# Redesigning a nanobody against a SUKH-3 immunity protein

The target is the SUKH-3 immunity protein of a toxin-antitoxin system from Microbacterium keratanolyticum.

Target sequence: MKPGSASDVSRVVERLRSAGWQHAPAPAPDANLPARLEGALPDAIAWVSSFGLLSNAAETTWFLSRDDYARADADGFAWDEFEVLSRDAADDPESLAAVAAFWRSHLPILQSVDGAYVYLAVRSDGAVVCGEEPEFEETTVVADSIGHLLDRIIAEPVVPGDIIDRLFFRSAV

Starting nanobody, numbered sequentially along the chain: QVQLVESGGGLVQAEGSLRLSCLVSGDVSLDVYMGWYRQAPGKQREFVARINGYDVTYYADSVRGRFTISKDNSKKTLYLQMGSLQPEDTAVYYCRLDLRRGYWGQGTQVTVSS

Computed backbone of the complex, before any changes:
Amino acid sequence: MKPGSASDVSRVVERLRSAGWQHAPAPAPDANLPARLEGALPDAIAWVSSFGLLSNAAETTWFLSRDDYARADADGFAWDEFEVLSRDAADDPESLAAVAAFWRSHLPILQSVDGAYVYLAVRSDGAVVCGEEPEFEETTVVADSIGHLLDRIIAEPVVPGDIIDRLFFRSAV
Amino acid sequence: QVQLVESGGGLVQAEGSLRLSCLVSGDVSLDVYMGWYRQAPGKQREFVARINGYDVTYYADSVRGRFTISKDNSKKTLYLQMGSLQPEDTAVYYCRLDLRRGYWGQGTQVTVSS
Repeated sequence: MKPGSASDVSRVVERLRSAGWQHAPAPAPDANLPARLEGALPDAIAWVSSFGLLSNAAETTWFLSRDDYARADADGFAWDEFEVLSRDAADDPESLAAVAAFWRSHLPILQSVDGAYVYLAVRSDGAVVCGEEPEFEETTVVADSIGHLLDRIIAEPVVPGDIIDRLFFRSAV
Repeated sequence: QVQLVESGGGLVQAEGSLRLSCLVSGDVSLDVYMGWYRQAPGKQREFVARINGYDVTYYADSVRGRFTISKDNSKKTLYLQMGSLQPEDTAVYYCRLDLRRGYWGQGTQVTVSS
């Protein structure tokens, strides 16, 4: 089954709702693609466009939706918050250039503030990686594609303590 | 329903001290980042300090060594202890709770006279 199909989205939503997540359907399509999504992989664009809200109940872990990439800041947690934090921590031109290069090739698709800052991003080769503070750019591959990530979310039983369990199925206490 | 209310601001002489408090109301976990930001007249709001769900703290360079962030989960209160205050610390201080929807308090004024 191709990544980002309606069947895959429905299965993930059902799985996450059974774990207490909130979901809202995608809004009517806007012709304008947010600038950050220009040139992103088609399956990444399809995924972020397939819902309007996908967040745990406590709002401490959430997937980014298409409209989130259009917002500069405002009242919410910014889609590029961890890139900004990493740039602010860099103290020389080489570090700044390395941060810029990393985030050009990594599209964040999930953010978590539960305990500490954690994210998932789609790398330019399609792999999904996990990064976390304090060294955001030191990542671990968690899936070889968005489709593989969705399969991992759906899969049972959850492996206790792995990143899928930590992000999606541990209750906020 | 989640509300943040700052208190403890006021007028203080240079080299003085103040302690700010931020009371969090509502049914929300405090095992997330909470922080203090400030905005001086005519300037953009800037980061001051933050503390995460594991009590790890971070400070802006301009306040490191002078300010201390802490929290008391049983009282649902975030604190900022400010020492060695200087006129450039004059600002409205805001607390923030990091969730998908960011929550801000209304702010408390700190004025440091020379």

Every structure and binding outcome here comes from computation, not from experiment.

## Round 1: Position 102

What does aspartate in place of Gly102 do? This CDR3 glycine only grazes the target's Asp75, Gly76 and Phe77.

Predicted affinity is about the same, so the starting design remains the reference, the best so far. The aspartate rests against Gly76 and hydrogen-bonds to Phe77's backbone, while binder Arg96 gains a salt bridge with target Glu81. Added contacts need not bring a net gain.

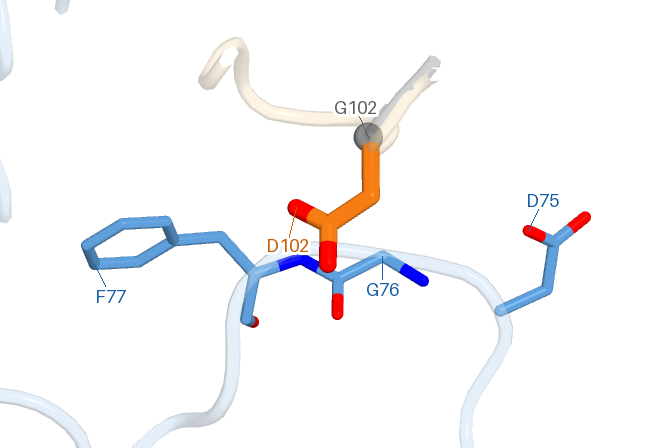
Aspartate in place of Gly102 near target Asp75, Gly76 and Phe77, with the old side chain gray, the new one orange and target residues blue. In every panel, a dashed line is a polar contact in that particular model; a bond that most other predictions lack is treated as absent in the text.

## Round 2: Position 100

How does asparagine in place of Arg100 fare? The arginine lies against the target's Leu53, Glu59 and Trp62, with a backbone hydrogen bond to Glu59.

The design ranks lower and is dropped. Asparagine keeps the backbone bond and adds a hydrogen bond to Trp62, but no longer reaches Leu53. Arginine's length and positive charge probably suit this partly greasy, partly acidic patch better.

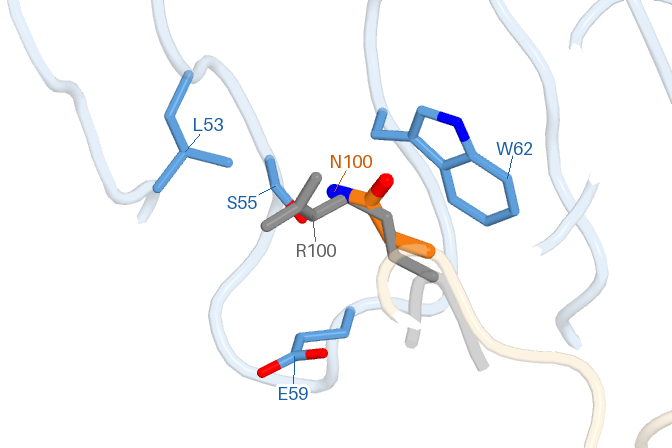
Asparagine in place of Arg100, with target Leu53, Glu59 and Trp62.

## Round 3: Position 52

What follows from leucine in place of Asn52, a CDR2 residue that hydrogen-bonds to the target's Glu133?

The substitution is predicted to destabilize the complex and is discarded. Leucine touches target Tyr117 but has no polar group for the glutamate. Binder Tyr33 also loses Glu133, and binder Gly53 its backbone bond to target Gly115, suggesting that the disturbance spreads.

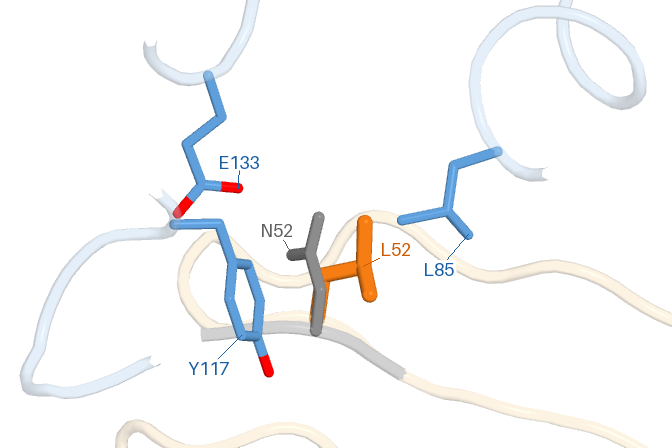
Leucine in place of Asn52 near target Tyr117 and Glu133, with the old binder overlaid on the new pose.

## Round 4: Position 31

Does asparagine in place of Asp31 matter? The CDR1 aspartate meets the target through a backbone hydrogen bond with Gly115.

Predicted affinity is higher, and this design becomes the reference. Asparagine keeps that bond and adds one to target Asp114, while binder Arg100 gains a salt bridge with target Glu59. A neutral amide is probably a better neighbor for Asp114 than another negative charge.

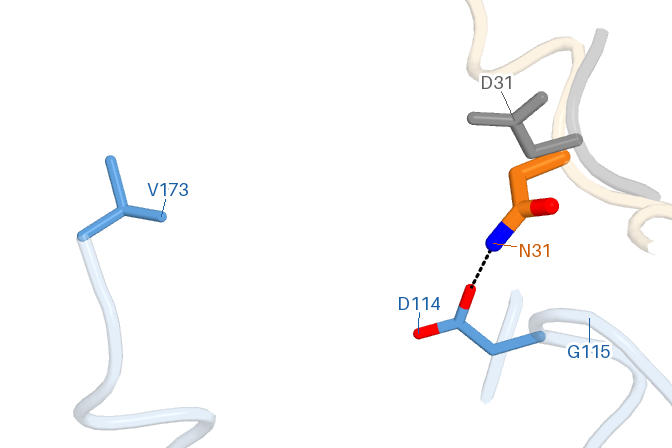
Asparagine in place of Asp31, with target Asp114 and Gly115.

## Round 5: Position 52

With Asn31 present, what does leucine in place of Asn52 do? The asparagine still bonds to the target's Glu133.

The predicted effect is strongly negative, and Asn52 stays. The nanobody shifts, leaving leucine just brushing target Leu85 and Tyr117. Binder Tyr33 moves from Glu133 to target Phe77 and Glu81, and binder Asn31 loses its bond to Asp114. Asn52 may help hold the pose.

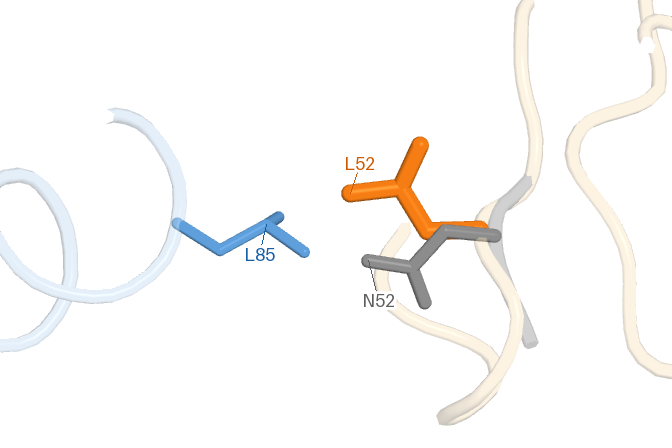
Leucine in place of Asn52 near target Leu85, with the old binder overlaid on the new pose.

## Round 6: Position 96

What about asparagine in place of Arg96, which lightly touches the target's Asp75, Gly76 and Phe77?

The ranking is essentially unchanged, as is the reference. Asparagine finds no lasting contact, so Arg96 appears to contribute little here. Binder Asn52 also loses its bond to target Glu133, so that bond alone may not explain the leucine results.

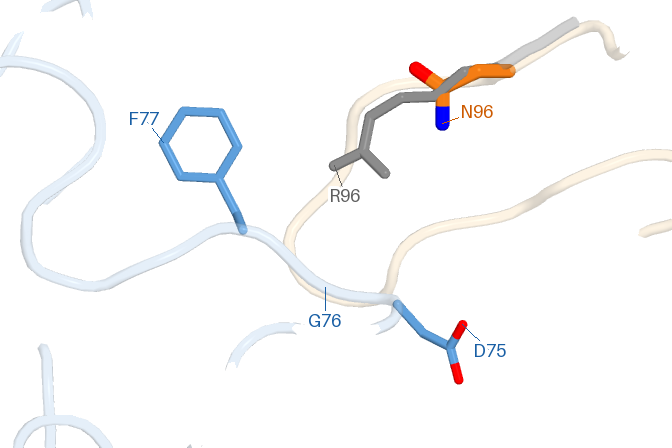
Asparagine in place of Arg96, with target Asp75, Gly76 and Phe77.

## Round 7: Positions 52, 100 and 103

What comes of tryptophan in place of Asn52, leucine in place of Arg100 and asparagine in place of Tyr103? On the target, Asn52 bonds to Glu133, Arg100 spans Leu53, Glu59 and Trp62, and Tyr103 skims Glu59.

The trio is inferior by the score and is set aside. The pose moves, Trp52 settles on target Gly115, and Leu100 gives up Leu53 and the Glu59 salt bridge. Binder Asn31 loses both hydrogen bonds. No single substitution can be blamed.

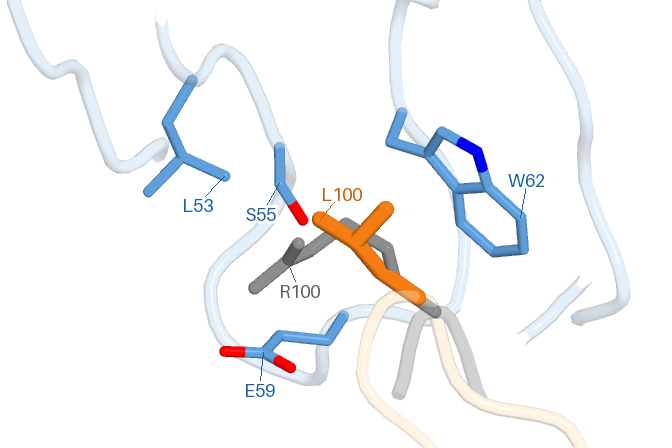
Leucine in place of Arg100, with target Leu53, Glu59 and Trp62.

## Round 8: Position 98

How does asparagine in place of Asp98 compare? The aspartate leans on the target's Phe77 and hydrogen-bonds to its Tyr117.

Predicted affinity is lower, so Asp98 stays. The Tyr117 bond survives, but the Phe77 packing goes, along with the bond from binder Asn31 to target Asp114. A carboxylate may accept the tyrosine's hydrogen bond more strongly than an amide does.

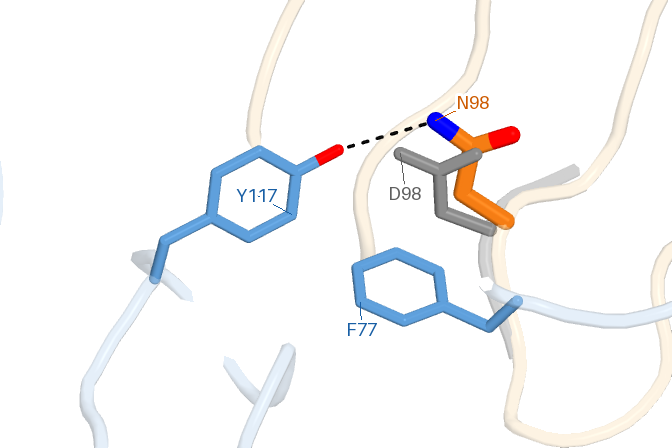
Asparagine in place of Asp98, with target Phe77 and Tyr117.

## Round 9: Positions 29, 33 and 96

What happens with arginine in place of Ser29, lysine in place of Tyr33 and serine in place of Arg96? Tyr33 contacts the target's Tyr117 and hydrogen-bonds to its Glu133, while Ser29 grazes Thr60 and Arg96 the Asp75 to Phe77 loop.

This design ranks far lower and is abandoned. Arg29 reaches target Gly115, Lys33 pairs with target Glu81, and Ser96 has no stable partner. Losing the packing on Tyr117 may contribute, though the three effects cannot be separated.

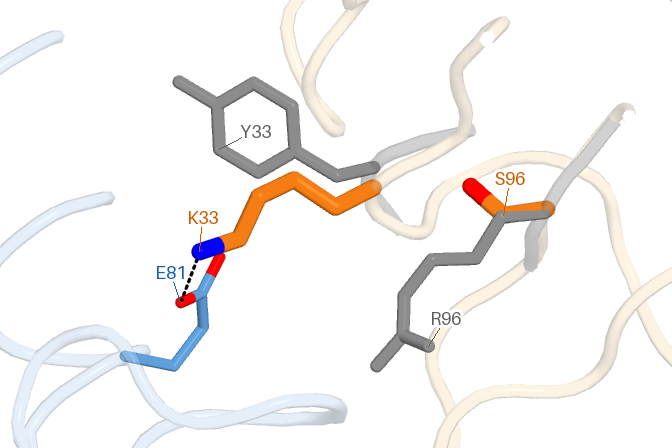
Lysine in place of Tyr33 and serine in place of Arg96 near target Glu81, with the old binder overlaid on the new pose.

## Round 10: Position 33

What does isoleucine in place of Tyr33 do to a position that touches the target's Tyr117 and bonds to its Glu133?

It is predicted to stabilize the complex greatly, giving a new reference. Isoleucine nestles against target Val113, Gly115, Ala116 and Tyr117. Binder Arg50 now meets Tyr117 and forms a salt bridge with Glu133, which binder Tyr58 also contacts. The compact hydrophobic side chain seems to fit this loop while making room for its neighbors.

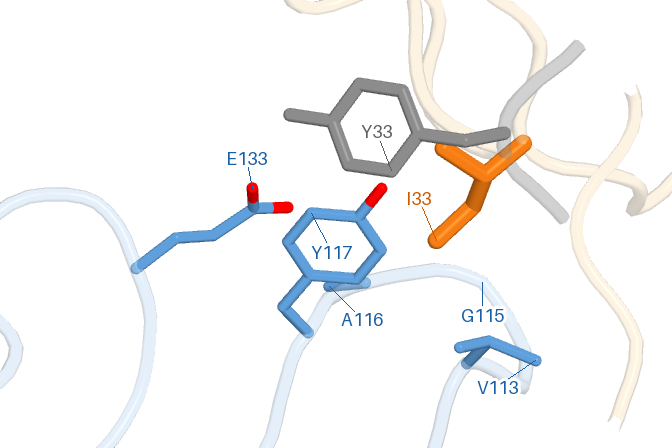
Isoleucine in place of Tyr33, with target Val113, Gly115, Ala116, Tyr117 and Glu133.

## Round 11: Position 99

Does arginine in place of Leu99 change things? The leucine has only glancing contacts, including the target's Glu59, Thr60 and Val113.

The predicted effect is neutral, and the reference stands. Arginine brushes the same residues without forming a salt bridge, suggesting a tolerant position.

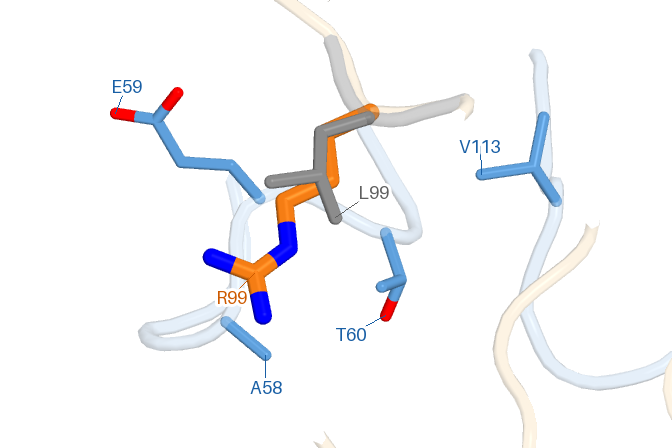
Arginine in place of Leu99, with target Ala58, Glu59, Thr60 and Val113.

## Round 12: Positions 58, 98 and 100

How do methionine in place of Tyr58, tyrosine in place of Asp98 and isoleucine in place of Arg100 fare? On the target, Tyr58 covers Glu133 and Pro134, Asp98 bonds to Tyr117, and Arg100 pairs with Glu59.

Predicted affinity is much lower, and none is kept. Met58 loses steady contact, Tyr98 touches Tyr117 without the hydrogen bond, and Ile100 loses the salt bridge and target Leu53. Any of these losses could contribute.

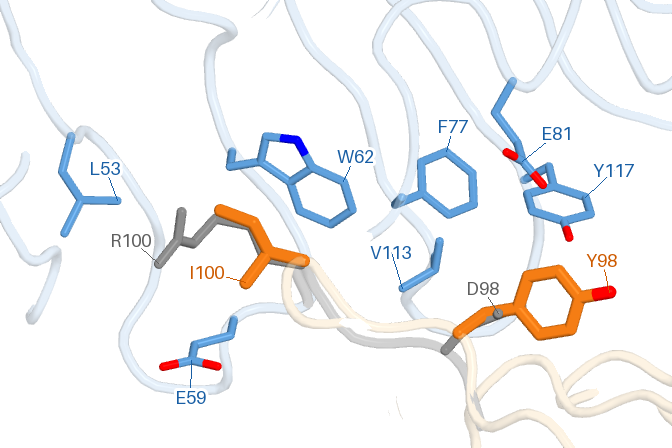
Isoleucine in place of Arg100 and tyrosine in place of Asp98, with target residues including Glu59, Trp62, Phe77 and Tyr117.

## Round 13: Positions 52, 53 and 100

What about tyrosine in place of Asn52, asparagine in place of Gly53 and tyrosine in place of Arg100? The old residues bond to the target's Glu133, Gly115 and Glu59, respectively.

The combination ranks lower and is dropped. Tyr52 still bonds to Glu133, and Tyr100 keeps target Leu53 and adds a bond to target Asp68. However, the Glu59 salt bridge and the backbone bond from position 53 to Gly115 disappear, which may outweigh the gains.

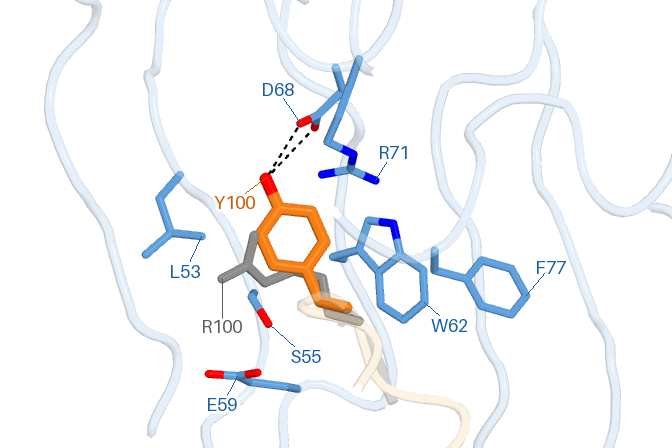
Tyrosine in place of Arg100, with target Leu53, Glu59, Trp62 and Asp68.

## Round 14: Positions 33, 58 and 98

What results from glutamate in place of Ile33, phenylalanine in place of Tyr58 and isoleucine in place of Asp98? On the target, Ile33 sits against the Val113 to Tyr117 loop, Tyr58 covers Glu133 and Pro134, and Asp98 bonds to Tyr117.

The design is far inferior by the score, and the reference holds. In a shifted pose, Glu33 lies near target Glu81, Phe58 comes away, and Ile98 cannot hydrogen-bond to Tyr117. Binder Arg50 and Asn52 both release Glu133. Charge repulsion is one plausible cause among several.

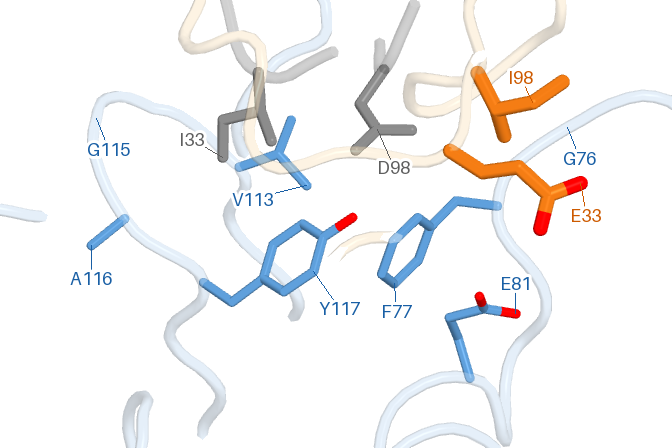
Isoleucine in place of Asp98 and glutamate in place of Ile33, with target residues including Phe77, Glu81 and Tyr117.

## Round 15: Positions 99, 101 and 102

What do arginine in place of Leu99, lysine in place of Arg101 and leucine in place of Gly102 do together? Leu99 and Gly102 only skim the target, and Arg101 has no steady partner.

The predicted effect is positive, and all three are kept. Arg99 and Lys101 touch only lightly, while Leu102 rests on target Gly76 and Phe77 and makes a backbone bond with Asp75. That packing is a plausible explanation, especially since Arg99 alone was neutral, but leucine was never tried by itself.

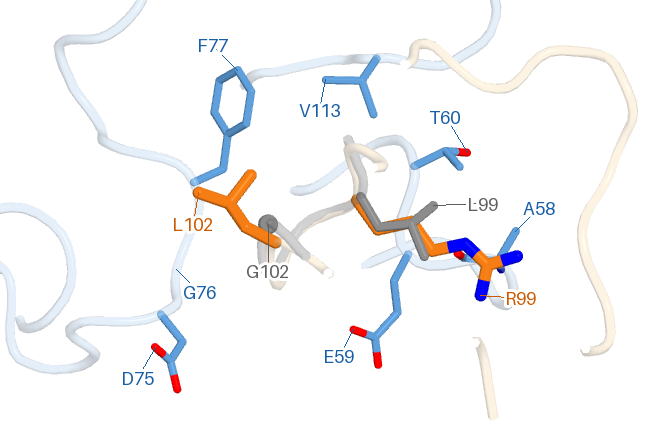
Arginine in place of Leu99 and leucine in place of Gly102, with target residues including Glu59, Asp75, Gly76 and Phe77.

## What the predictions favor

The best design comes from round 15 and carries Asn31, Ile33, Arg99, Lys101 and Leu102. It ranks far higher than the start, with a confidently predicted interface.

Its sequence: QVQLVESGGGLVQAEGSLRLSCLVSGDVSLNVIMGWYRQAPGKQREFVARINGYDVTYYADSVRGRFTISKDNSKKTLYLQMGSLQPEDTAVYYCRLDRRKLYWGQGTQVTVSS

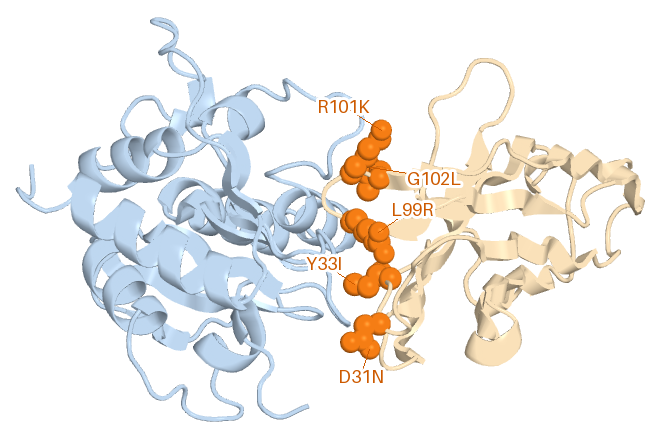
The final complex, with the target pale blue, the binder pale orange and side chains that differ from the start as orange spheres.

Against the target's Asp114 and its Val113 to Tyr117 loop, the predictions favor a neutral amide at binder position 31 and a compact hydrophobic residue at 33, with Gly53 and Tyr54 alongside. Binder Arg50, Asn52 and Tyr58 gather around target Glu133. In CDR3, they favor aspartate at 98 for target Tyr117 and Phe77, arginine at 100 for Leu53, Glu59 and Trp62, and, less certainly, leucine at 102 for Gly76 and Phe77. Binder positions 96 and 99 appear more tolerant.

The predictions disfavor leucine at 52 and asparagine at 98 or 100. Charge at 33, aromatics at 52, hydrophobic residues at 98 or 100, and replacements at 53 or 58 also look worth avoiding, though that evidence comes only from combined substitutions.